The target is a DNA-binding protein from Endozoicomonas, or possibly one domain of it. Its site spans helices and neighboring loops, mixing hydrophobic and charged side chains.

Target sequence: MVSQTIELANEPGALLYRQIKAGFCLQGLTFKDGCEMAGIHRENARKALFGLWNGPKAEEARARLYIAAGFVVEGA

Starting nanobody: QVQLVESGGGLVQPGGSLRLSCAASGSIASFRITGWYRQAPGKQRELVAHISDSGTANYADSVKGRFTISRDNAKNTVYLQMNSLKPEDTAVYYCNERRLSPSGSYSGPSGVYKSWGQGTQVTVSS

The predicted pose of the binder on its target:
């Protein structure tokens, strides 16, 4: 098992996009399949991750993508 | 806070079937991905299957065609139907849920959570 101590980017951009894609890959998901898990259209997901789409709905979309990519903290 | 309770494990012969249940109690999430992981003695915990609120399911290659994951929202329960069981499927099966806070306040990974159940033993043996 690979231990994931990940410096997840705090803001949208190319680094965040690459991290999310990597998270999908580790779970056997293509980017398209990961977006389907998150319930976000692929083009909107890309825009949200690069920071080209912002606001409350984009923030929720990013959070859904984090969940689908496996980037979560353990429950309290 | 959410609690996850697994049930449905047991001893079954090769080729048999079992249906695991994962019942969630506590706060309702705005978005969830719920699934099953398993861990055999001496091995790492591995994903078996998970299903999102969007309706999409994903399966490990080793169980495709034999296992089916489903959700019953009325009962707040996720099921894993396991058919054509093999000795290699013997493990403790854990329910896991990744979720957004019901409050709708989230930013980055710190705003998302996961919870684990206690596990249920599945043993496939003659």
């Amino acid at each position: 098992m690979v231990s994931q101590t990940i410096e997840l980017a705090n803001e949208p951009g190319a680094l965040l996009y690459r991290q999310i894609k990597a998270g999908f890959c580790l779970q056997g998901l293509t980017f398209k399949d990961g977006c389907e898990m998150a319930g976000i259209h692929r083009e909107n997901a890309r825009k949200a991750l690069f920071g080209l789409w912002n606001g409350p709905k984009a923030e929720e979309a990013r959070a859904r993508l984090y969940i689908a990519a496996g980037f979560v903290v353990e429950g309290a | 806070q959410v609690q996850l309770v697994e049930s449905g494990g047991g001893l079954v012969q090769p080729g048999g079937s079992l249906r695991l249940s994962c019942a969630a109690s506590g706060s309702i999430a705005s978005f969830r991905i719920t699934g099953w992981y398993r861990q055999a003695p001496g091995k790492q915990r591995e994903l078996v299957a998970h299903i999102s609120d969007s309706g999409t399911a994903n399966y490990a290659d080793s169980v495709k065609g034999r296992f089916t994951i489903s959700r019953d929202n009325a009962k707040n329960t996720v099921y894993l139907q396991m058919n054509s069981l093999k000795p290699e499927d013997t493990a403790v099966y854990y329910c896991n849920e990744r979720r957004l806070s019901p409050s709708g306040s989230y930013s980055g990974p710190s705003g998302v959570y996961k919870s684990w159940g206690q596990g249920t033993q599945v043993t496939v043996s003659s």

Residues are numbered sequentially along each chain, not by an antibody scheme, and every swap was in the nanobody. All structures and binding effects here are computed and would need confirming by experiment. Each candidate was built on and compared with the current lead, initially the starting nanobody.

## Candidate 1

Ile33Asp/Ser54His replaced a CDR1 residue resting on target Met37, Ile67 and Ala68, and a CDR2 serine hydrogen-bonded to the target backbone at Glu36 and Met37. Predicted binding was greatly reduced. No reliable pose emerged; burying a charge against hydrophobic residues was a plausible cause.

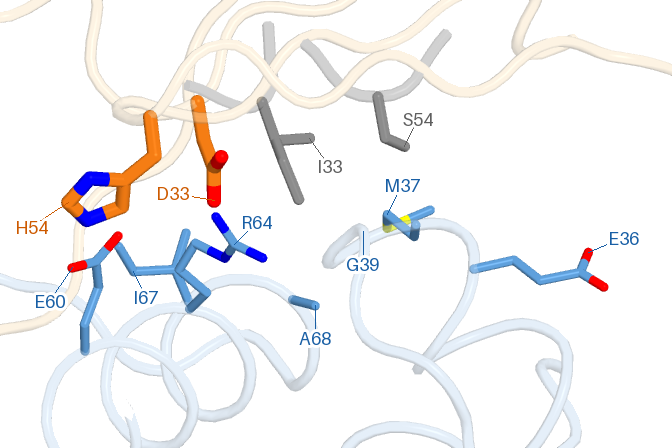
Ile33Asp/Ser54His near target Glu36, Met37 and Ile67, with old side chains gray, new ones orange and target residues blue. The close-ups each come from a single predicted structure, whose polar contacts are dashed; the description keeps to bonds found in a majority of the models.

## Candidate 2

In Phe31Trp/Ser52Leu, the original CDR1 phenylalanine lay against target Ala38 and Arg64, while the CDR2 serine bonded to the target's Met37 backbone. This candidate was expected to be a much weaker binder. Its placement was uncertain, and either larger side chain may have crowded the site.

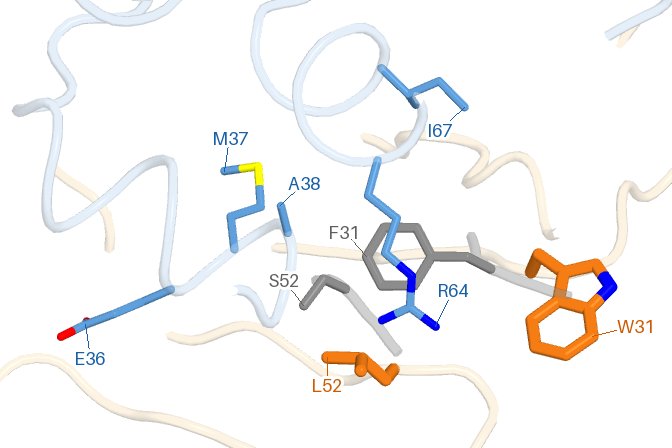
Phe31Trp/Ser52Leu beside target Met37, Ala38 and Arg64.

## Candidate 3

Leu100Ser/Gly108Lys altered CDR3, where the leucine covered target Ala63 and Ile67 and the glycine grazed target Tyr66. Predicted binding fell sharply. The model found no dependable pose, perhaps because serine left a hydrophobic patch uncovered or lysine restricted the loop.

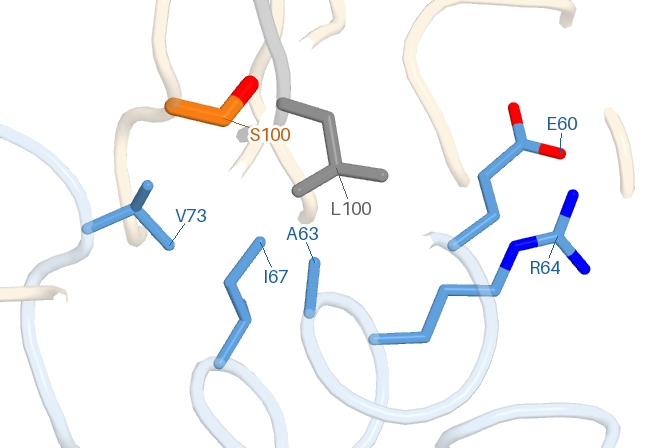
Leu100Ser near target Ala63 and Ile67.

## Candidate 4

Ile33Ala/Arg99Ser shortened the isoleucine on target Met37, Ile67 and Ala68, along with a CDR3 arginine that only brushed target Ile67. A much weaker binder was predicted. No pose was convincing; alanine was probably too small to fill the isoleucine's space.

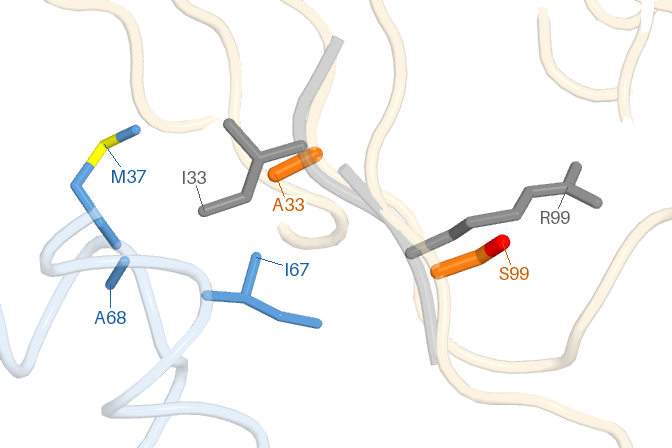
Ile33Ala/Arg99Ser laid onto the earlier design's pose, by target Met37, Ile67 and Ala68.

## Candidate 5

Phe31Ile/Ser54Asp removed the ring on target Ala38 and Arg64 and the hydroxyl beside the target's Glu36 and Met37 backbone. Predicted binding was strongly reduced. Ile31 met target Glu60 and Arg64, Asp54 made no lasting contact, and the binder's Ser52 and Thr56 lost their hydrogen bonds. Aspartate, unable to donate to backbone carbonyls, may have unsettled CDR2.

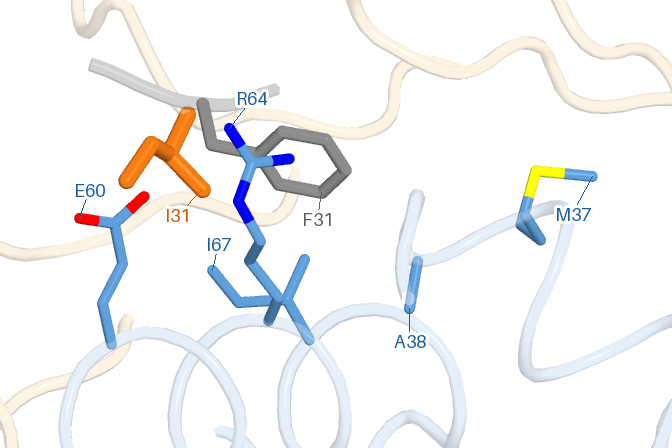
Phe31Ile near target Ala38, Glu60 and Arg64.

## Candidate 6

Asn58His/Arg98Glu changed a CDR2 contact with target Leu29 and a CDR3 arginine that lay along target Ile67 and Val72, hydrogen-bonding to Gln27 and the Ile67 backbone. The candidate was expected to be a weaker binder. His58 still met Leu29, but Glu98 kept only Val72, suggesting that a shorter, acidic chain fitted poorly.

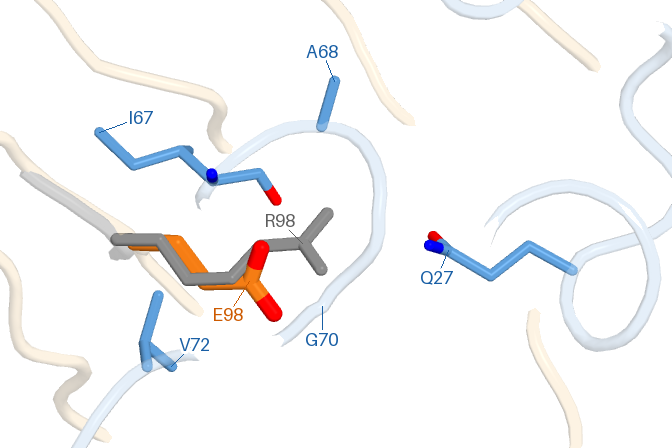
Arg98Glu among target Gln27, Ile67 and Val72.

## Candidate 7

His50Phe/Tyr113Leu exchanged a CDR2 histidine on target Met37 and a CDR3 tyrosine skimming target Val72 and Val73. Predicted binding was reduced. Phe50 reached target Leu29 as well as Met37, while Leu113 had no stable contact. The pose shifted, and lost CDR3 packing on target Glu60, Ile67 and Val72 may have outweighed the gain.

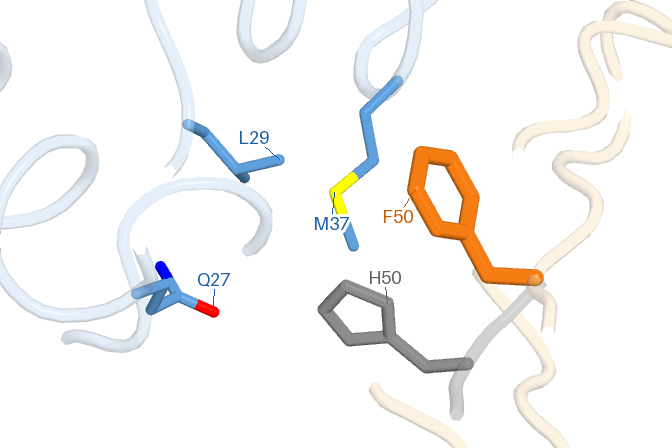
His50Phe with target Leu29 and Met37.

## Candidate 8

Phe31Ile/Tyr113Leu took away two rings, one against target Ala38 and Arg64, the other just reaching target Val72 and Val73. The result was expected to be a far weaker binder. It had no trustworthy pose, consistent with position 31 needing a flat ring, although neither swap was tested alone.

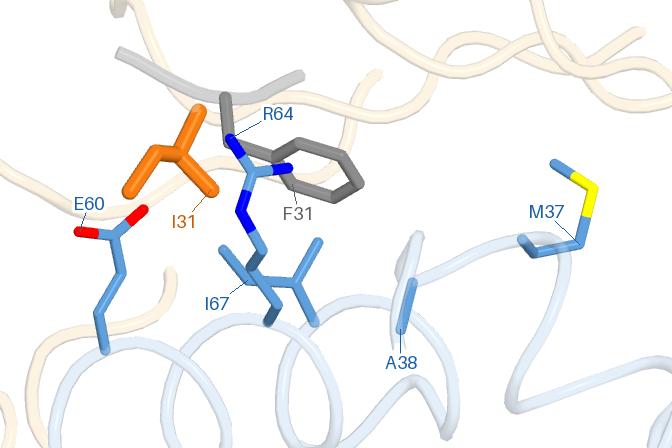
Phe31Ile beside target Ala38 and Arg64.

## Candidate 9

Ile33Ala/Ser110Gly trimmed the isoleucine contacting target Met37, Ile67 and Ala68, and a CDR3 serine at the edge of target Val73. Predicted binding dropped steeply. The pose was again unresolved, and the swap shared with candidate 4 pointed toward lost hydrophobic bulk at position 33.

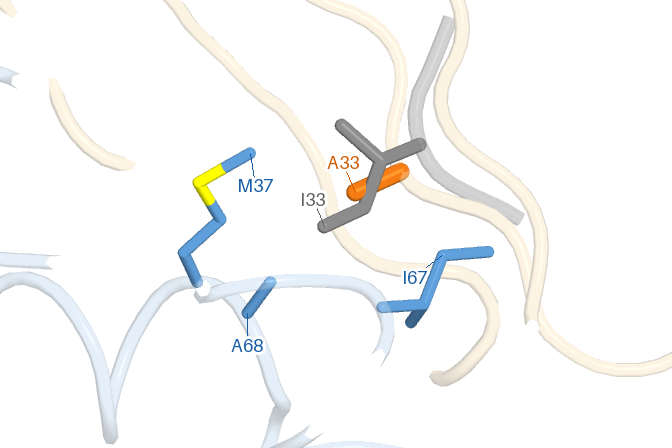
Ile33Ala facing target Met37, Ile67 and Ala68.

## Candidate 10

Ser52Met/Pro109Leu replaced the serine bonded to the target's Met37 backbone and a CDR3 proline touching target Leu8. Predicted binding was greatly reduced. Leu109 found target Tyr66, Phe71 and Val73, but Met52 lacked the serine's bond, and the binder's Ser54 and Thr56 let go of the target's Glu36 backbone. Methionine's bulk probably displaced CDR2.

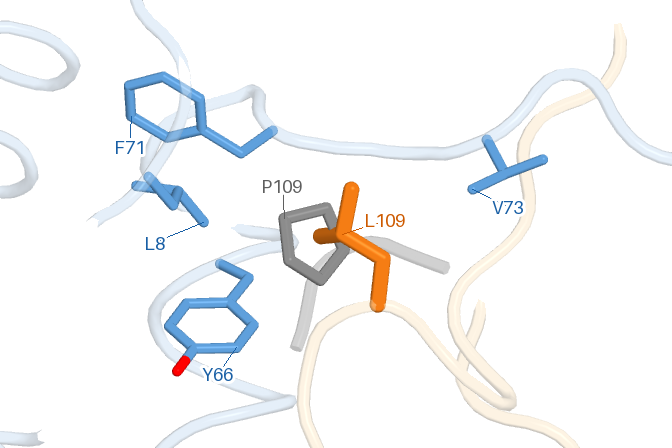
Pro109Leu with target Leu8, Tyr66, Phe71 and Val73.

## Candidate 11

Ser52Gly/Leu100Trp removed the hydroxyl bonded to target Met37 and enlarged the residue over target Ala63 and Ile67. A weaker binder was expected. Gly52 hardly reached Met37, while Trp100 traded Ile67 for target Glu60, which the binder's Tyr106 no longer touched. Either the missing bond or the oversized ring could have been responsible.

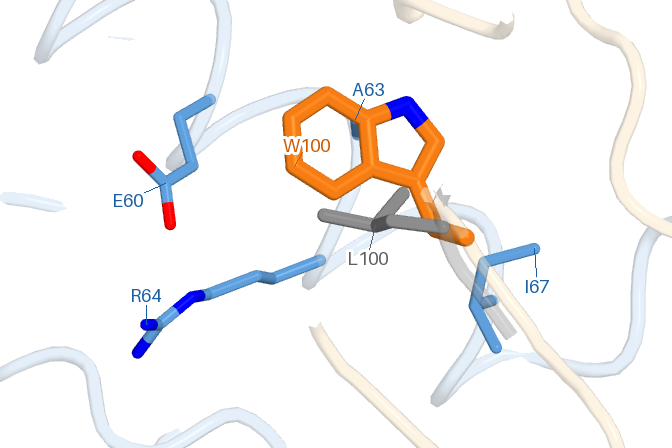
Leu100Trp near target Glu60, Ala63 and Ile67.

## Candidate 12

Ser52Phe/Tyr113Val changed the serine bonded to target Met37 and the tyrosine lightly touching target Val72 and Val73. Predicted binding was much reduced. No clear pose formed, fitting the idea that position 52 had little room for a large side chain.

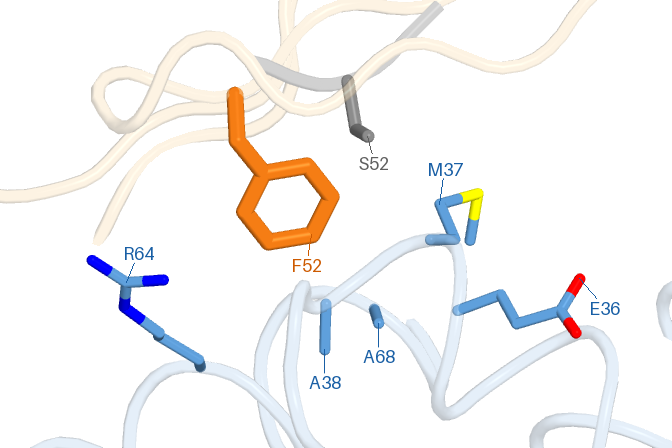
Ser52Phe beside target Glu36, Met37 and Ala38.

## Candidate 13

With Asn58Asp/Tyr106Phe, the outgoing asparagine touched target Leu29, and the CDR3 tyrosine lay on target Glu60 and Ala63. This candidate was expected to be a weaker binder. Asp58 stayed on Leu29, but Phe106 left its helix contacts and only grazed target Leu8. The hydroxyl may have helped position the ring, though the added charge could also have mattered.

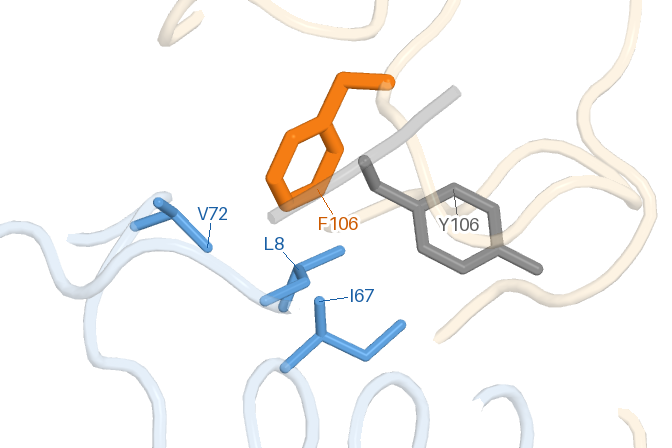
Tyr106Phe with the old binder laid onto the new pose, showing target Leu8, Ile67 and Val72.

## Candidate 14

Thr56Ser/Pro109Leu altered the proline on target Leu8 and a CDR2 threonine that touched target Glu36 and Met37 and bonded to the Glu36 backbone. Predicted binding was improved, and this became the current lead. Ser56 preserved the threonine's contacts, while Leu109 added target Tyr66, Phe71 and Val73 to Leu8. The binder's Phe31 also reached target Ile67. Filling the hydrophobic cluster with CDR2 intact was the likeliest explanation.

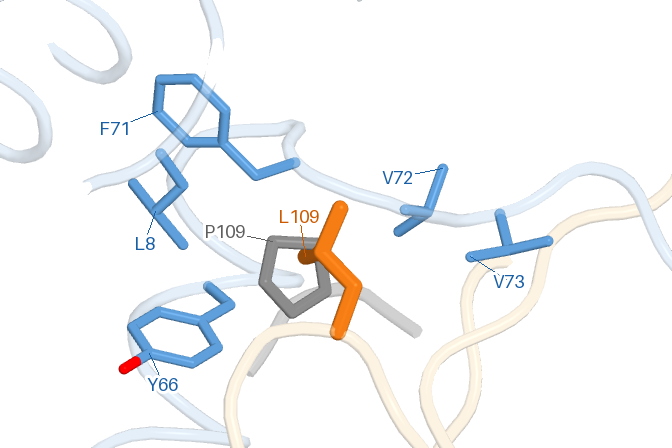
Pro109Leu among target Leu8, Tyr66, Phe71 and Val73.

## Candidate 15

Phe31Glu/Lys114Arg replaced the ring on target Ala38, Arg64 and Ile67, and a CDR3 lysine that touched target Val72 and Glu74 and paired backbones with Val73 and Gly75. Predicted binding was sharply reduced. Glu31 and Arg114 formed salt bridges with target Arg64 and Glu74, respectively, but Glu31 also sat near target Glu60, and the binder's Ser52 and Ser54 lost their bonds. The bridges apparently could not offset repulsion and lost contacts.

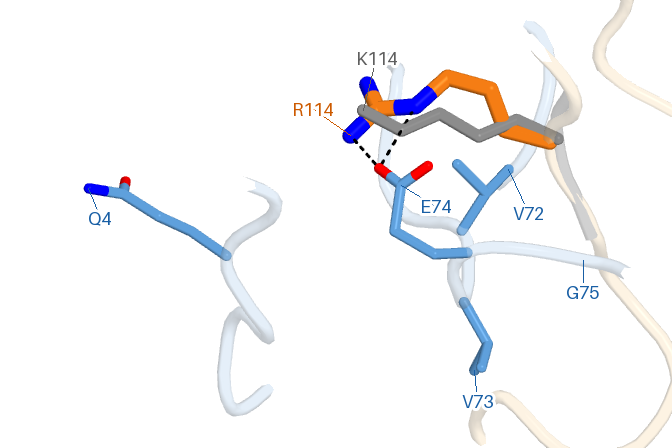
Lys114Arg alongside target Val72, Val73, Glu74 and Gly75.

## Candidate 16

Asn58Gly/Leu100Ile removed the side chain on target Leu29 and reshaped the one on target Ala63, Arg64 and Ile67. The candidate was expected to be a much weaker binder. Gly58 made no steady contact, Ile100 missed Arg64, and in a shifted pose the binder's Ser56 left target Glu36. Both positions may have helped seat the nanobody.

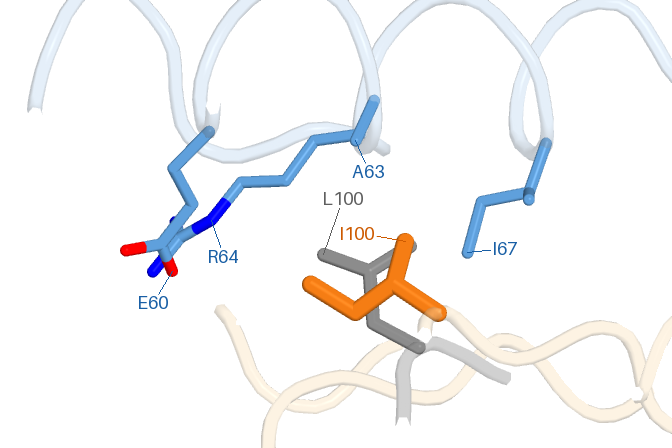
Leu100Ile by target Ala63, Arg64 and Ile67.

## Candidate 17

Arg99Tyr/Lys114Thr exchanged an arginine grazing target Ile67 and Ala76, and the lysine running along target Val72 to Gly75. A stronger binder was expected, making this the current lead. Tyr99 only brushed Ile67, Thr114 kept just Val72 without the backbone pairing, and the binder's Arg98 gained target Gly70. These contacts did not readily explain the improvement.

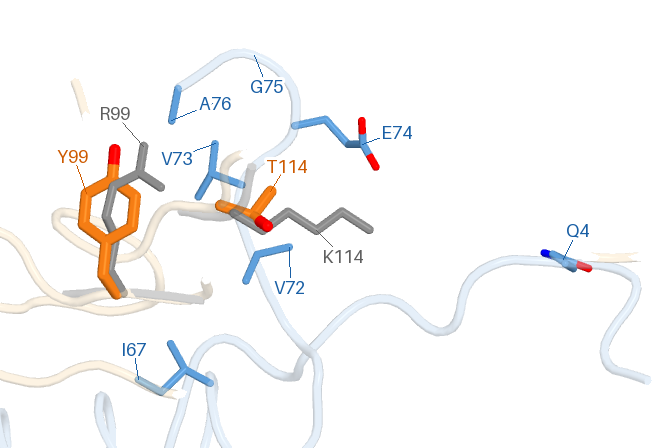
Arg99Tyr/Lys114Thr near target Ile67, Val72 and Glu74.

## Candidate 18

Arg98Met/Tyr99Phe changed the tyrosine skimming target Ile67, and the arginine that bonded to target Gln27 and the Ile67 backbone while lying on Ile67, Gly70 and Val72. Predicted binding was essentially unchanged, so the current lead stayed. Phe99 still skimmed Ile67. Met98 lost the hydrogen bonds but, unlike glutamate earlier, held both Ile67 and Val72, suggesting that packing mattered more here.

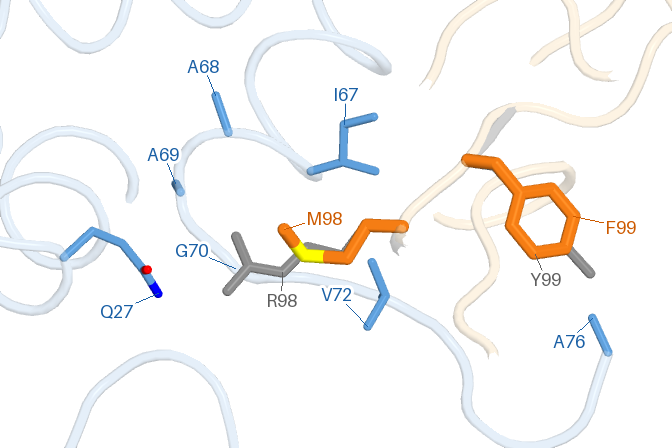
Arg98Met/Tyr99Phe near target Gln27, Ile67 and Val72.

## Final design

Candidate 17 was the best overall, carrying Thr56Ser/Arg99Tyr/Pro109Leu/Lys114Thr. It was expected to be a much stronger binder than the starting nanobody, and its interface was modelled with confidence.

Final sequence: QVQLVESGGGLVQPGGSLRLSCAASGSIASFRITGWYRQAPGKQRELVAHISDSGSANYADSVKGRFTISRDNAKNTVYLQMNSLKPEDTAVYYCNERYLSPSGSYSGLSGVYTSWGQGTQVTVSS

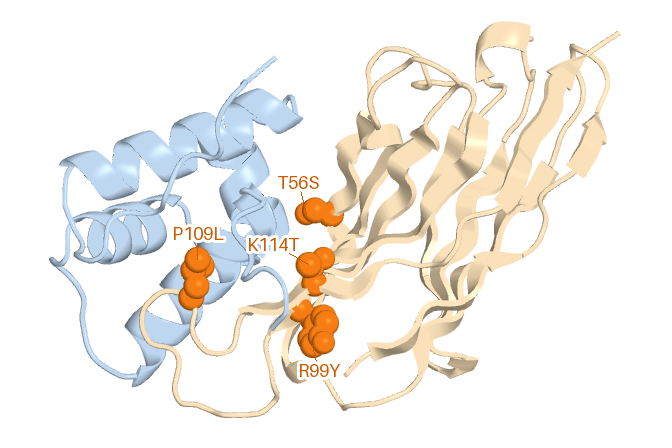
The final complex, with the target pale blue, the binder pale orange and side chains differing from the start as orange spheres.

## What the target wants

Because swaps came in pairs, preferences at single positions remained inferences. The predictions favored hydrophobic cover over target Met37, Ala63 and Ile67, supplied by the binder's Phe31, Ile33 and Leu100. Binder position 109 suited leucine, which reached target Leu8, Tyr66, Phe71 and Val73, while position 98 suited a long chain, arginine or methionine, across target Ile67 and Val72.

In CDR2, the predictions favored small hydroxyl side chains at 52, 54 and 56, bonding to the target backbone at Glu36 and Met37. They also favored keeping the binder's His50, Asn58, Tyr106 and Tyr113, whereas positions 99 and 114 did not need a positive charge.

The changes to avoid, on these predictions, were bulk at binder position 52, acidic residues at 31, 33, 54 or 98, and shrinking or reshaping the side chains at 31, 33 and 100. New salt bridges or hydrophobic contacts did not rescue predicted binding in candidates that lost CDR2's hydrogen bonds.